A binder for this site on the DUF7716 domain-containing protein from Polyangia faced a mixed surface, with acidic side chains lying among valines and aromatic rings. Charged groups need water or a polar partner, whereas nonpolar groups tend to be buried, and here the two kinds sat side by side.

The target sequence: MNLIDAVAMIHTLDQELAICAKRPWTGDAECVTVMLDRSDKVPTATTDAGFEYLLEVHVALEVLEVFGDREPTLDQKLRLIIFYAENDAFPDWVYDD

The starting design, a 92-residue minibinder: SREAREQLLYAIKKALEEAPDPDALYRYVVDIVERFLERHGLDSSDFKRKVSKSYRAAKAEAKSEGSASRAMRRFKRRVKIELAKLLRKLRA

Predicted complex (target, then binder):
């Protein structure tokens, strides 16, 4: 599965799973969904395979709430999720219509 | 106006960076947004209600699991989201 596919189907994913992706984080990035361990860490097998924590599914869904009643494109959702995962902050264009 | 919006964003960004715990963040954010909306003749009750709900959830989570850092991150995220929604309403 790649990252754009995960975003496209995000409402069907288990909210408790973490999305992990290989760098560089683009729509084509290989990604997996995994359960974090009891310490909220990515399992060693996943990090050994080259995947890094991006966001938990429920966090990504909360981030997407910022669109409100707007109907974002898949690319807008993807760019927002990646930006938020990298910056722990919203990009400036979220505040503009 | 763009300048007023930028000033609000800057003030909230500083509050997010400087607040040591959910109690301080809640007080900073509510004070900043209340003063801003009052200057513009606007009601703050909806914003305060939503942020207050998240604040109470963050305090409960921090106590039960010793997960203070995770609770604070979740609360900060909710503040950012509600601010974005507020700013878009002000443009309409």
């Amino acid at each position: 599965m790649n990252l754009i596919d995960a975003v496209a189907m995000i409402h069907t994913l288990d909210q408790e799973l973490a999305i992990c992706a290989k760098r560089p984080w683009t729509g084509d990035a290989e990604c997996v969904t995994v359960m974090l361990d009891r310490s909220d860490k990515v399992p060693t097998a996943t990090t050994d395979a080259g995947f890094e924590y991006l966001l938990e599914v429920h966090v990504a869904l909360e981030v997407l709430e910022v669109f409100g009643d707007r109907e974002p494109t898949l690319d807008q959702k993807l760019r927002l999720i990646i930006f938020y995962a990298e910056n722990d902050a919203f990009p400036d264009w979220v505040y503009d219509d | 106006s763009r300048e007023a919006r930028e000033q609000l964003l800057y003030a909230i960004k500083k509050a997010l960076e400087e607040a040591p715990d959910p109690d301080a963040l809640y007080r900073y954010v509510v004070d900043i947004v209340e003063r801003f909306l009052e200057r513009h003749g606007l009601d703050s009750s909806d914003f305060k209600r939503k942020v207050s709900k998240s604040y109470r959830a963050a305090k409960a989570e921090a106590k039960s699991e010793g997960s203070a850092s995770r609770a604070m991150r979740r609360f900060k995220r909710r503040v950012k989201i509600e601010l974005a929604k507020l700013l878009r309403k002000l443009r309409a």

All structures and outcomes were computed rather than measured, with a model's score for the interface standing in for binding.

The binder met the target mainly through helix 4, with some help from helix 1. Facing it were the target's acidic D40, E62, E65, D88 and D96, its basic R70, and the nonpolar or aromatic V59, V66, Y84, F90, V94 and Y95. Each step altered the current lead, meaning the best design so far, and was compared with it.

The first swap was R77Y, in helix 4, where the arginine lay against the target's V59 and Y84 and formed a salt bridge with E62. The variant ranked worse. Tyrosine kept the packing but not the bridge, and the neighboring binder R78 lost its own bridge to E65. New polar contacts from binder R73 apparently did not make up for those charge pairs.

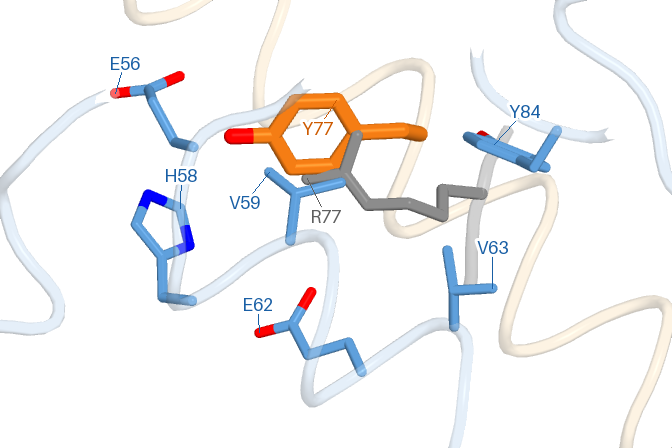
R77Y near the target's V59, E62 and Y84, with the old side chain in gray, the new one in orange and target residues in blue. These views use one predicted model apiece and draw its polar contacts as dashes; the text follows the consensus of the predictions, so the two can differ.

R78N replaced the next arginine along the helix, which paired with the target's E65. This was predicted to impair binding. Asparagine made no lasting contact with the target, probably because a short, neutral amide has neither the reach nor the charge to hold that glutamate.

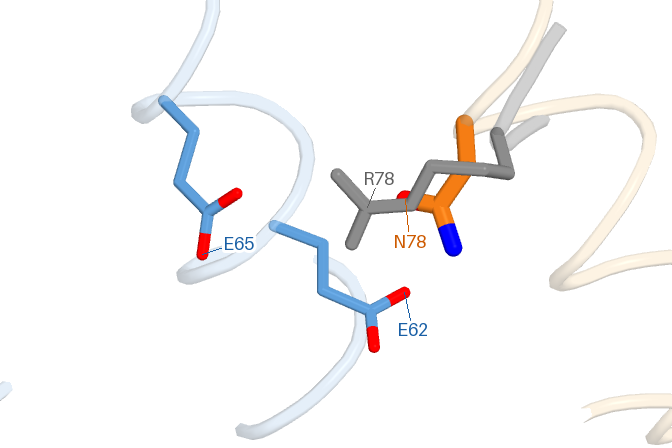
R78N with the target's E62 and E65.

The next step combined R77K and K85R in helix 4. Binder R77 touched the target's V59, Y84 and E62, while K85 rested on E65 and formed a salt bridge with it. The pair was far inferior by the score. The binder could not be placed reliably on the target, so there were no contacts to interpret and neither swap could be blamed alone. Preserving charge did not guarantee a harmless change.

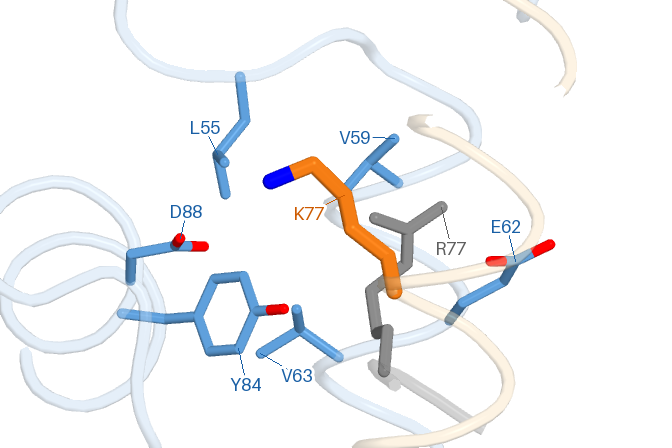
R77K, one swap of the pair, near the target's V59, E62 and Y84.

K80P changed a helix 4 lysine that leaned on the target's F90 and held D88 through both a salt bridge and a backbone hydrogen bond. It ranked worse. Proline still touched F90, but the links to D88 vanished and the binder shifted, breaking the bridges from its R77 and R78 to E62 and E65 while forming contacts elsewhere. Proline lacks a backbone amide hydrogen, so it may also have distorted the helix.

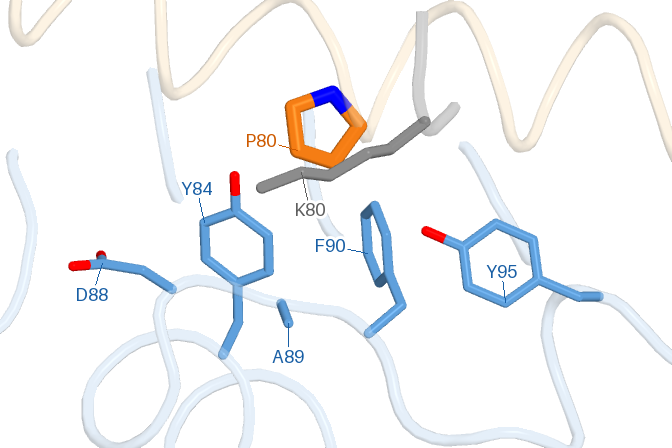
K80P beside the target's Y84, D88 and F90.

In helix 1, L9E put an acid in place of a leucine that contacted the target's Y95. The score was essentially unchanged, and the starting design remained the current lead. The glutamate sat near the target's similarly charged D92, and binder R88 lost a hydrogen bond to the V94 backbone. These changes looked unfavorable and did not explain why the swap was tolerated.

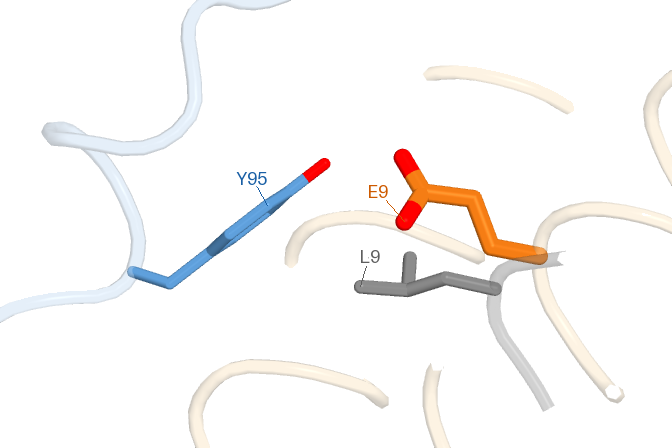
L9E with the target's Y95.

I81V shortened a helix 4 isoleucine that was nestled against the target's E62 and F90. This swap was predicted to improve binding and was carried forward. Valine retained F90 and at first showed no contact with E62, although later models restored it. The contacts therefore gave no firm explanation, but a side chain smaller by one carbon may have fitted more easily.

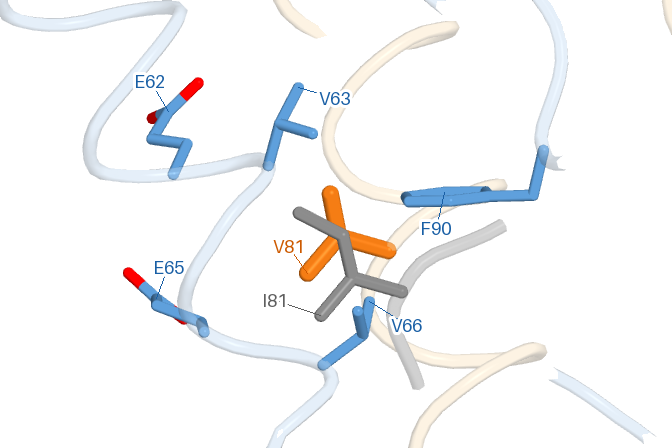
I81V among the target's E62, V66 and F90.

R5W came next, in helix 1. In the current lead, this arginine lay on the target's Y95, hydrogen-bonded to its backbone and paired with D96. By the score, the variant was inferior. Tryptophan only grazed Y95, suggesting that a large ring could not use the position that the flexible, charged arginine had occupied.

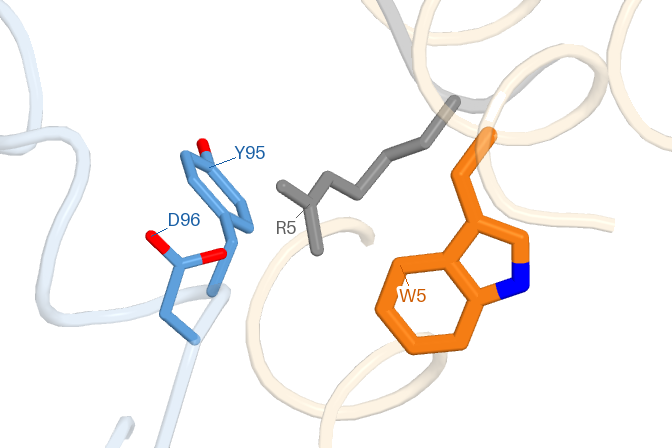
R5W beside the target's Y95 and D96.

K80R revisited the binder lysine that engaged the target's D88 and F90, and that now also hydrogen-bonded to Y84. The design ranked worse. Arginine kept the salt bridge and backbone bond to D88 and lay against Y84, D88 and F90, but the hydrogen bond to Y84 was gone. Lysine's compact ammonium group perhaps suited this cluster of oxygen atoms better than a broad guanidinium did.

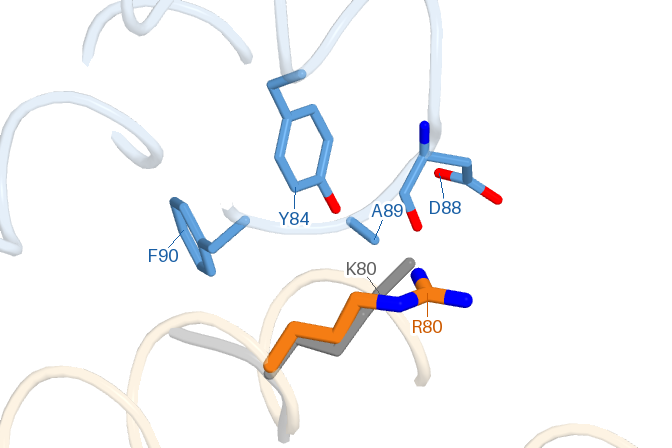
K80R with the target's Y84, D88 and F90.

K85L removed the charge from a helix 4 residue that stretched across the target's E65 and V66 and formed a salt bridge with the former. The result was superior by the score and became the current lead. Leucine contacted only V66, and binder E82 no longer sat close to the acidic E65. A nonpolar partner for the valine, together with less repulsion, plausibly outweighed the lost bridge.

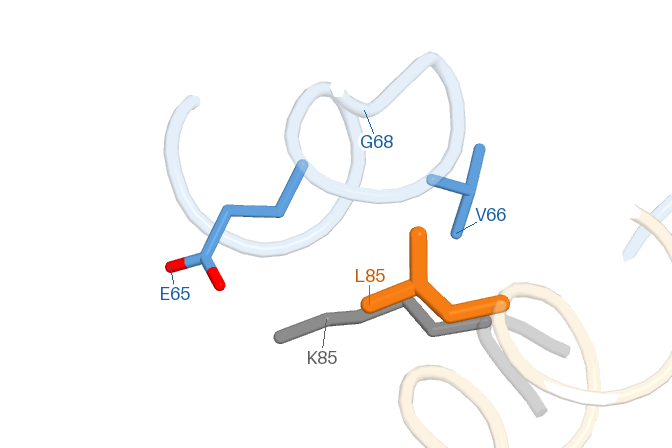
K85L near the target's E65 and V66.

R77H and V81E were then made together. Binder R77 lay along the target's V59 and E62, pairing with that acid, and V81 touched E62, V66 and F90. The combination was predicted to impair binding. Histidine contacted V59 and hydrogen-bonded to Y84 but gave up E62, while the new glutamate left V66 and F90 and approached the negative E65. Either the missing bridge or an acid placed among acids could have been responsible.

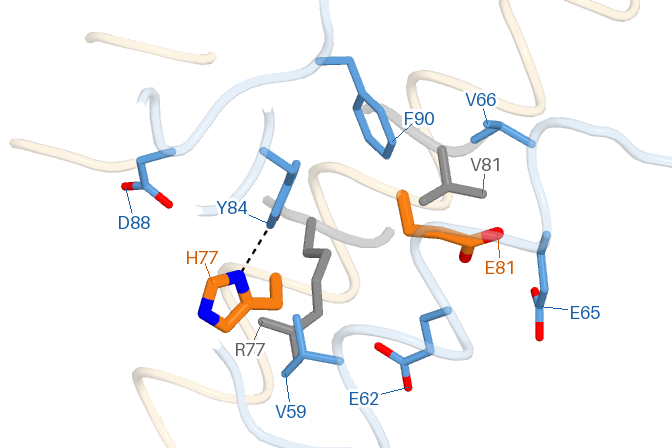
R77H and V81E facing the target's V59, E62, E65, Y84 and F90.

A84V enlarged a helix 4 alanine that sat against the target's V66 and Y95. It ranked better, joining I81V and K85L in the current lead. Valine kept those neighbors and also reached F90 and V94. Its extra methyl groups probably filled nonpolar space that alanine had left open.

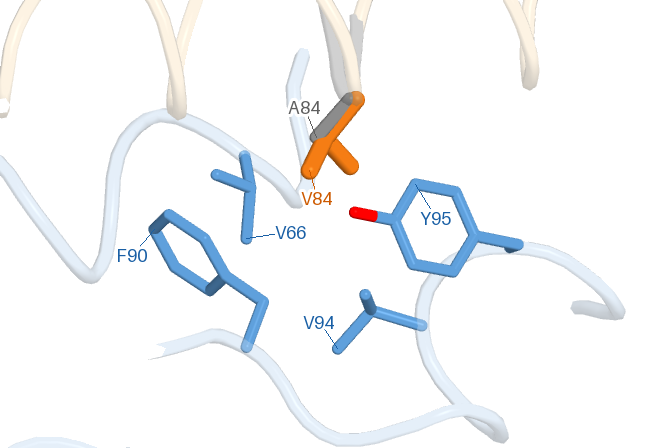
A84V amid the target's V66, F90, V94 and Y95.

A92K altered the binder's C-terminal residue, which lay beyond the helix and had no regular partner on the target. Predicted binding stayed about the same, and the swap was not kept. Lysine found no partner either, and binder R91 lost its hydrogen bond to the Y95 backbone. Extra positive charge seemed to offer little without a specific acid to pair with.

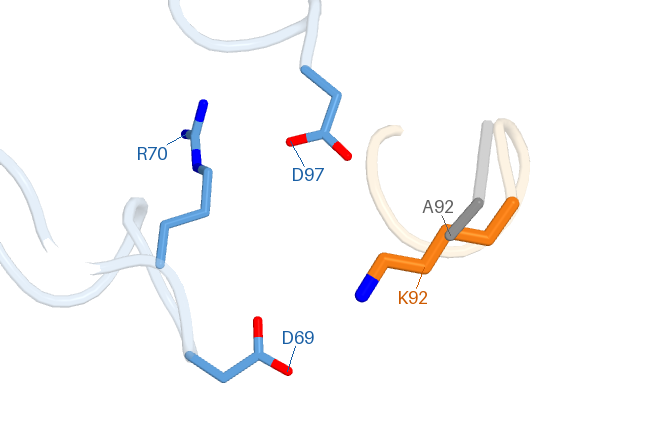
A92K with the target's D69, R70 and D97.

At the other end of the binder, R2H replaced a helix 1 arginine that only brushed the target's D96. The variant ranked level with the current lead, which was retained. Histidine made no persistent contact, and presumably there had been little to lose.

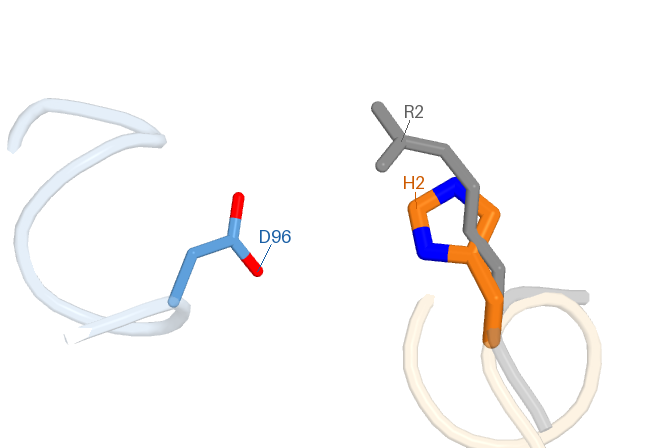
R2H and the target's D96.

V84F put an aromatic ring where the binder's valine met the target's V66, F90, V94 and Y95. This ranked far worse. Phenylalanine touched the same residues, but binder L9 came off Y95, and R77 and R78 lost their packing against E62, despite new hydrogen bonds near the end of helix 4. The ring was probably too large and disturbed the fit elsewhere. Alanine, valine and phenylalanine together suggested a space of limited size.

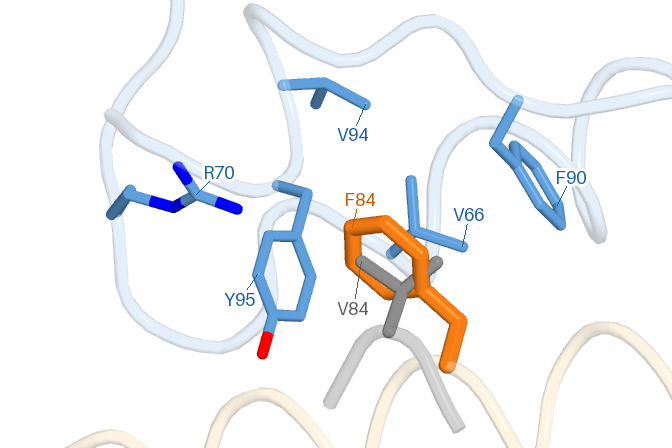
V84F among the target's V66, F90, V94 and Y95.

R91P, at the end of helix 4, replaced an arginine that paired with the target's D96 and hydrogen-bonded to the Y95 backbone. The score hardly moved, so the current lead stood. Proline had no stable contact, while binder R88 settled against Y95. The lost interactions may have been worth little at the rim, and a proline here had less helix to disrupt than one at position 80.

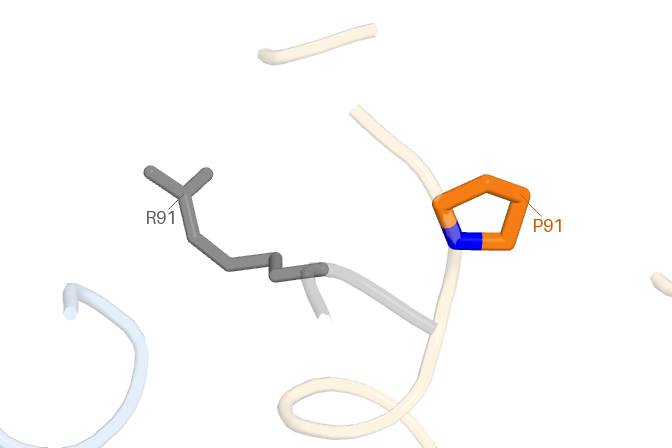
R91P, with the old binder laid onto the new pose and no target residue near enough to draw.

L83V and R88L were introduced together in helix 4. Binder L83 had no consistent target contact. R88 hydrogen-bonded to the target's backbone at V66 and V94 and paired with D97, while also pressing against the target's positively charged R70. The pair was superior by the score, and both swaps were kept. V83 stayed out of contact, and L88 lay against the target's R70 and Y95. Elsewhere, binder R5 lost its bridge to D96, V84 left V94, and R91 drew near the target's R70. Trading repulsion at position 88 for nonpolar packing was a plausible cause of the gain, though neither swap was tested alone.

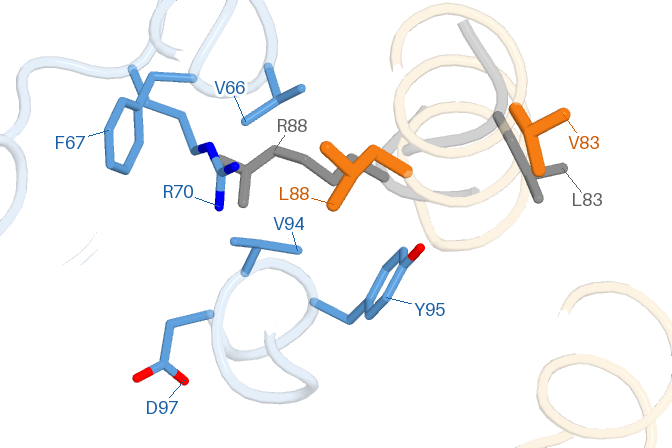
R88L and L83V with the target's V66, R70, V94, Y95 and D97.

The best design overall thus carried I81V, L83V, A84V, K85L and R88L. It ranked far better than the start, and its interface was predicted with confidence.

Its sequence: SREAREQLLYAIKKALEEAPDPDALYRYVVDIVERFLERHGLDSSDFKRKVSKSYRAAKAEAKSEGSASRAMRRFKRRVKVEVVLLLLKLRA

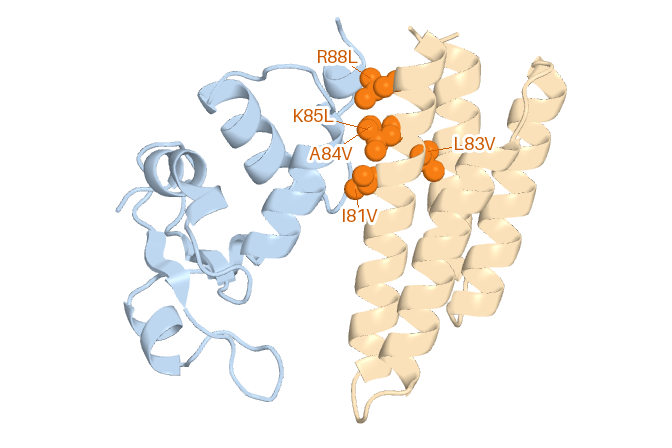
The whole final complex, with the target in pale blue, the binder in pale orange and side chains that differ from the start as orange spheres.

Taken together, the predictions favored a helix with modestly sized nonpolar side chains over the target's V66, F90 and Y95. Valine suited binder positions 81 and 84, and leucine suited 85, with leucine at 88 supported only in company with L83V. Binder L87, L9 and R5 also covered Y95, and arginine was preferred to tryptophan at position 5.

Beside that patch, the predictions favored particular basic residues: arginines at binder positions 77 and 78 for the target's E62 and E65, and lysine at 80 for D88 and Y84. Binder R70 and R73 paired with the target's D40 but were never varied, while positions 2, 9, 91 and 92 were indifferent to the swaps tried. The changes to avoid, by these predictions, were replacing the basic residues at 77, 78 or 80, putting proline within the contact stretch of helix 4, forcing a bulky ring into 84 and, less certainly, placing an acid at 81.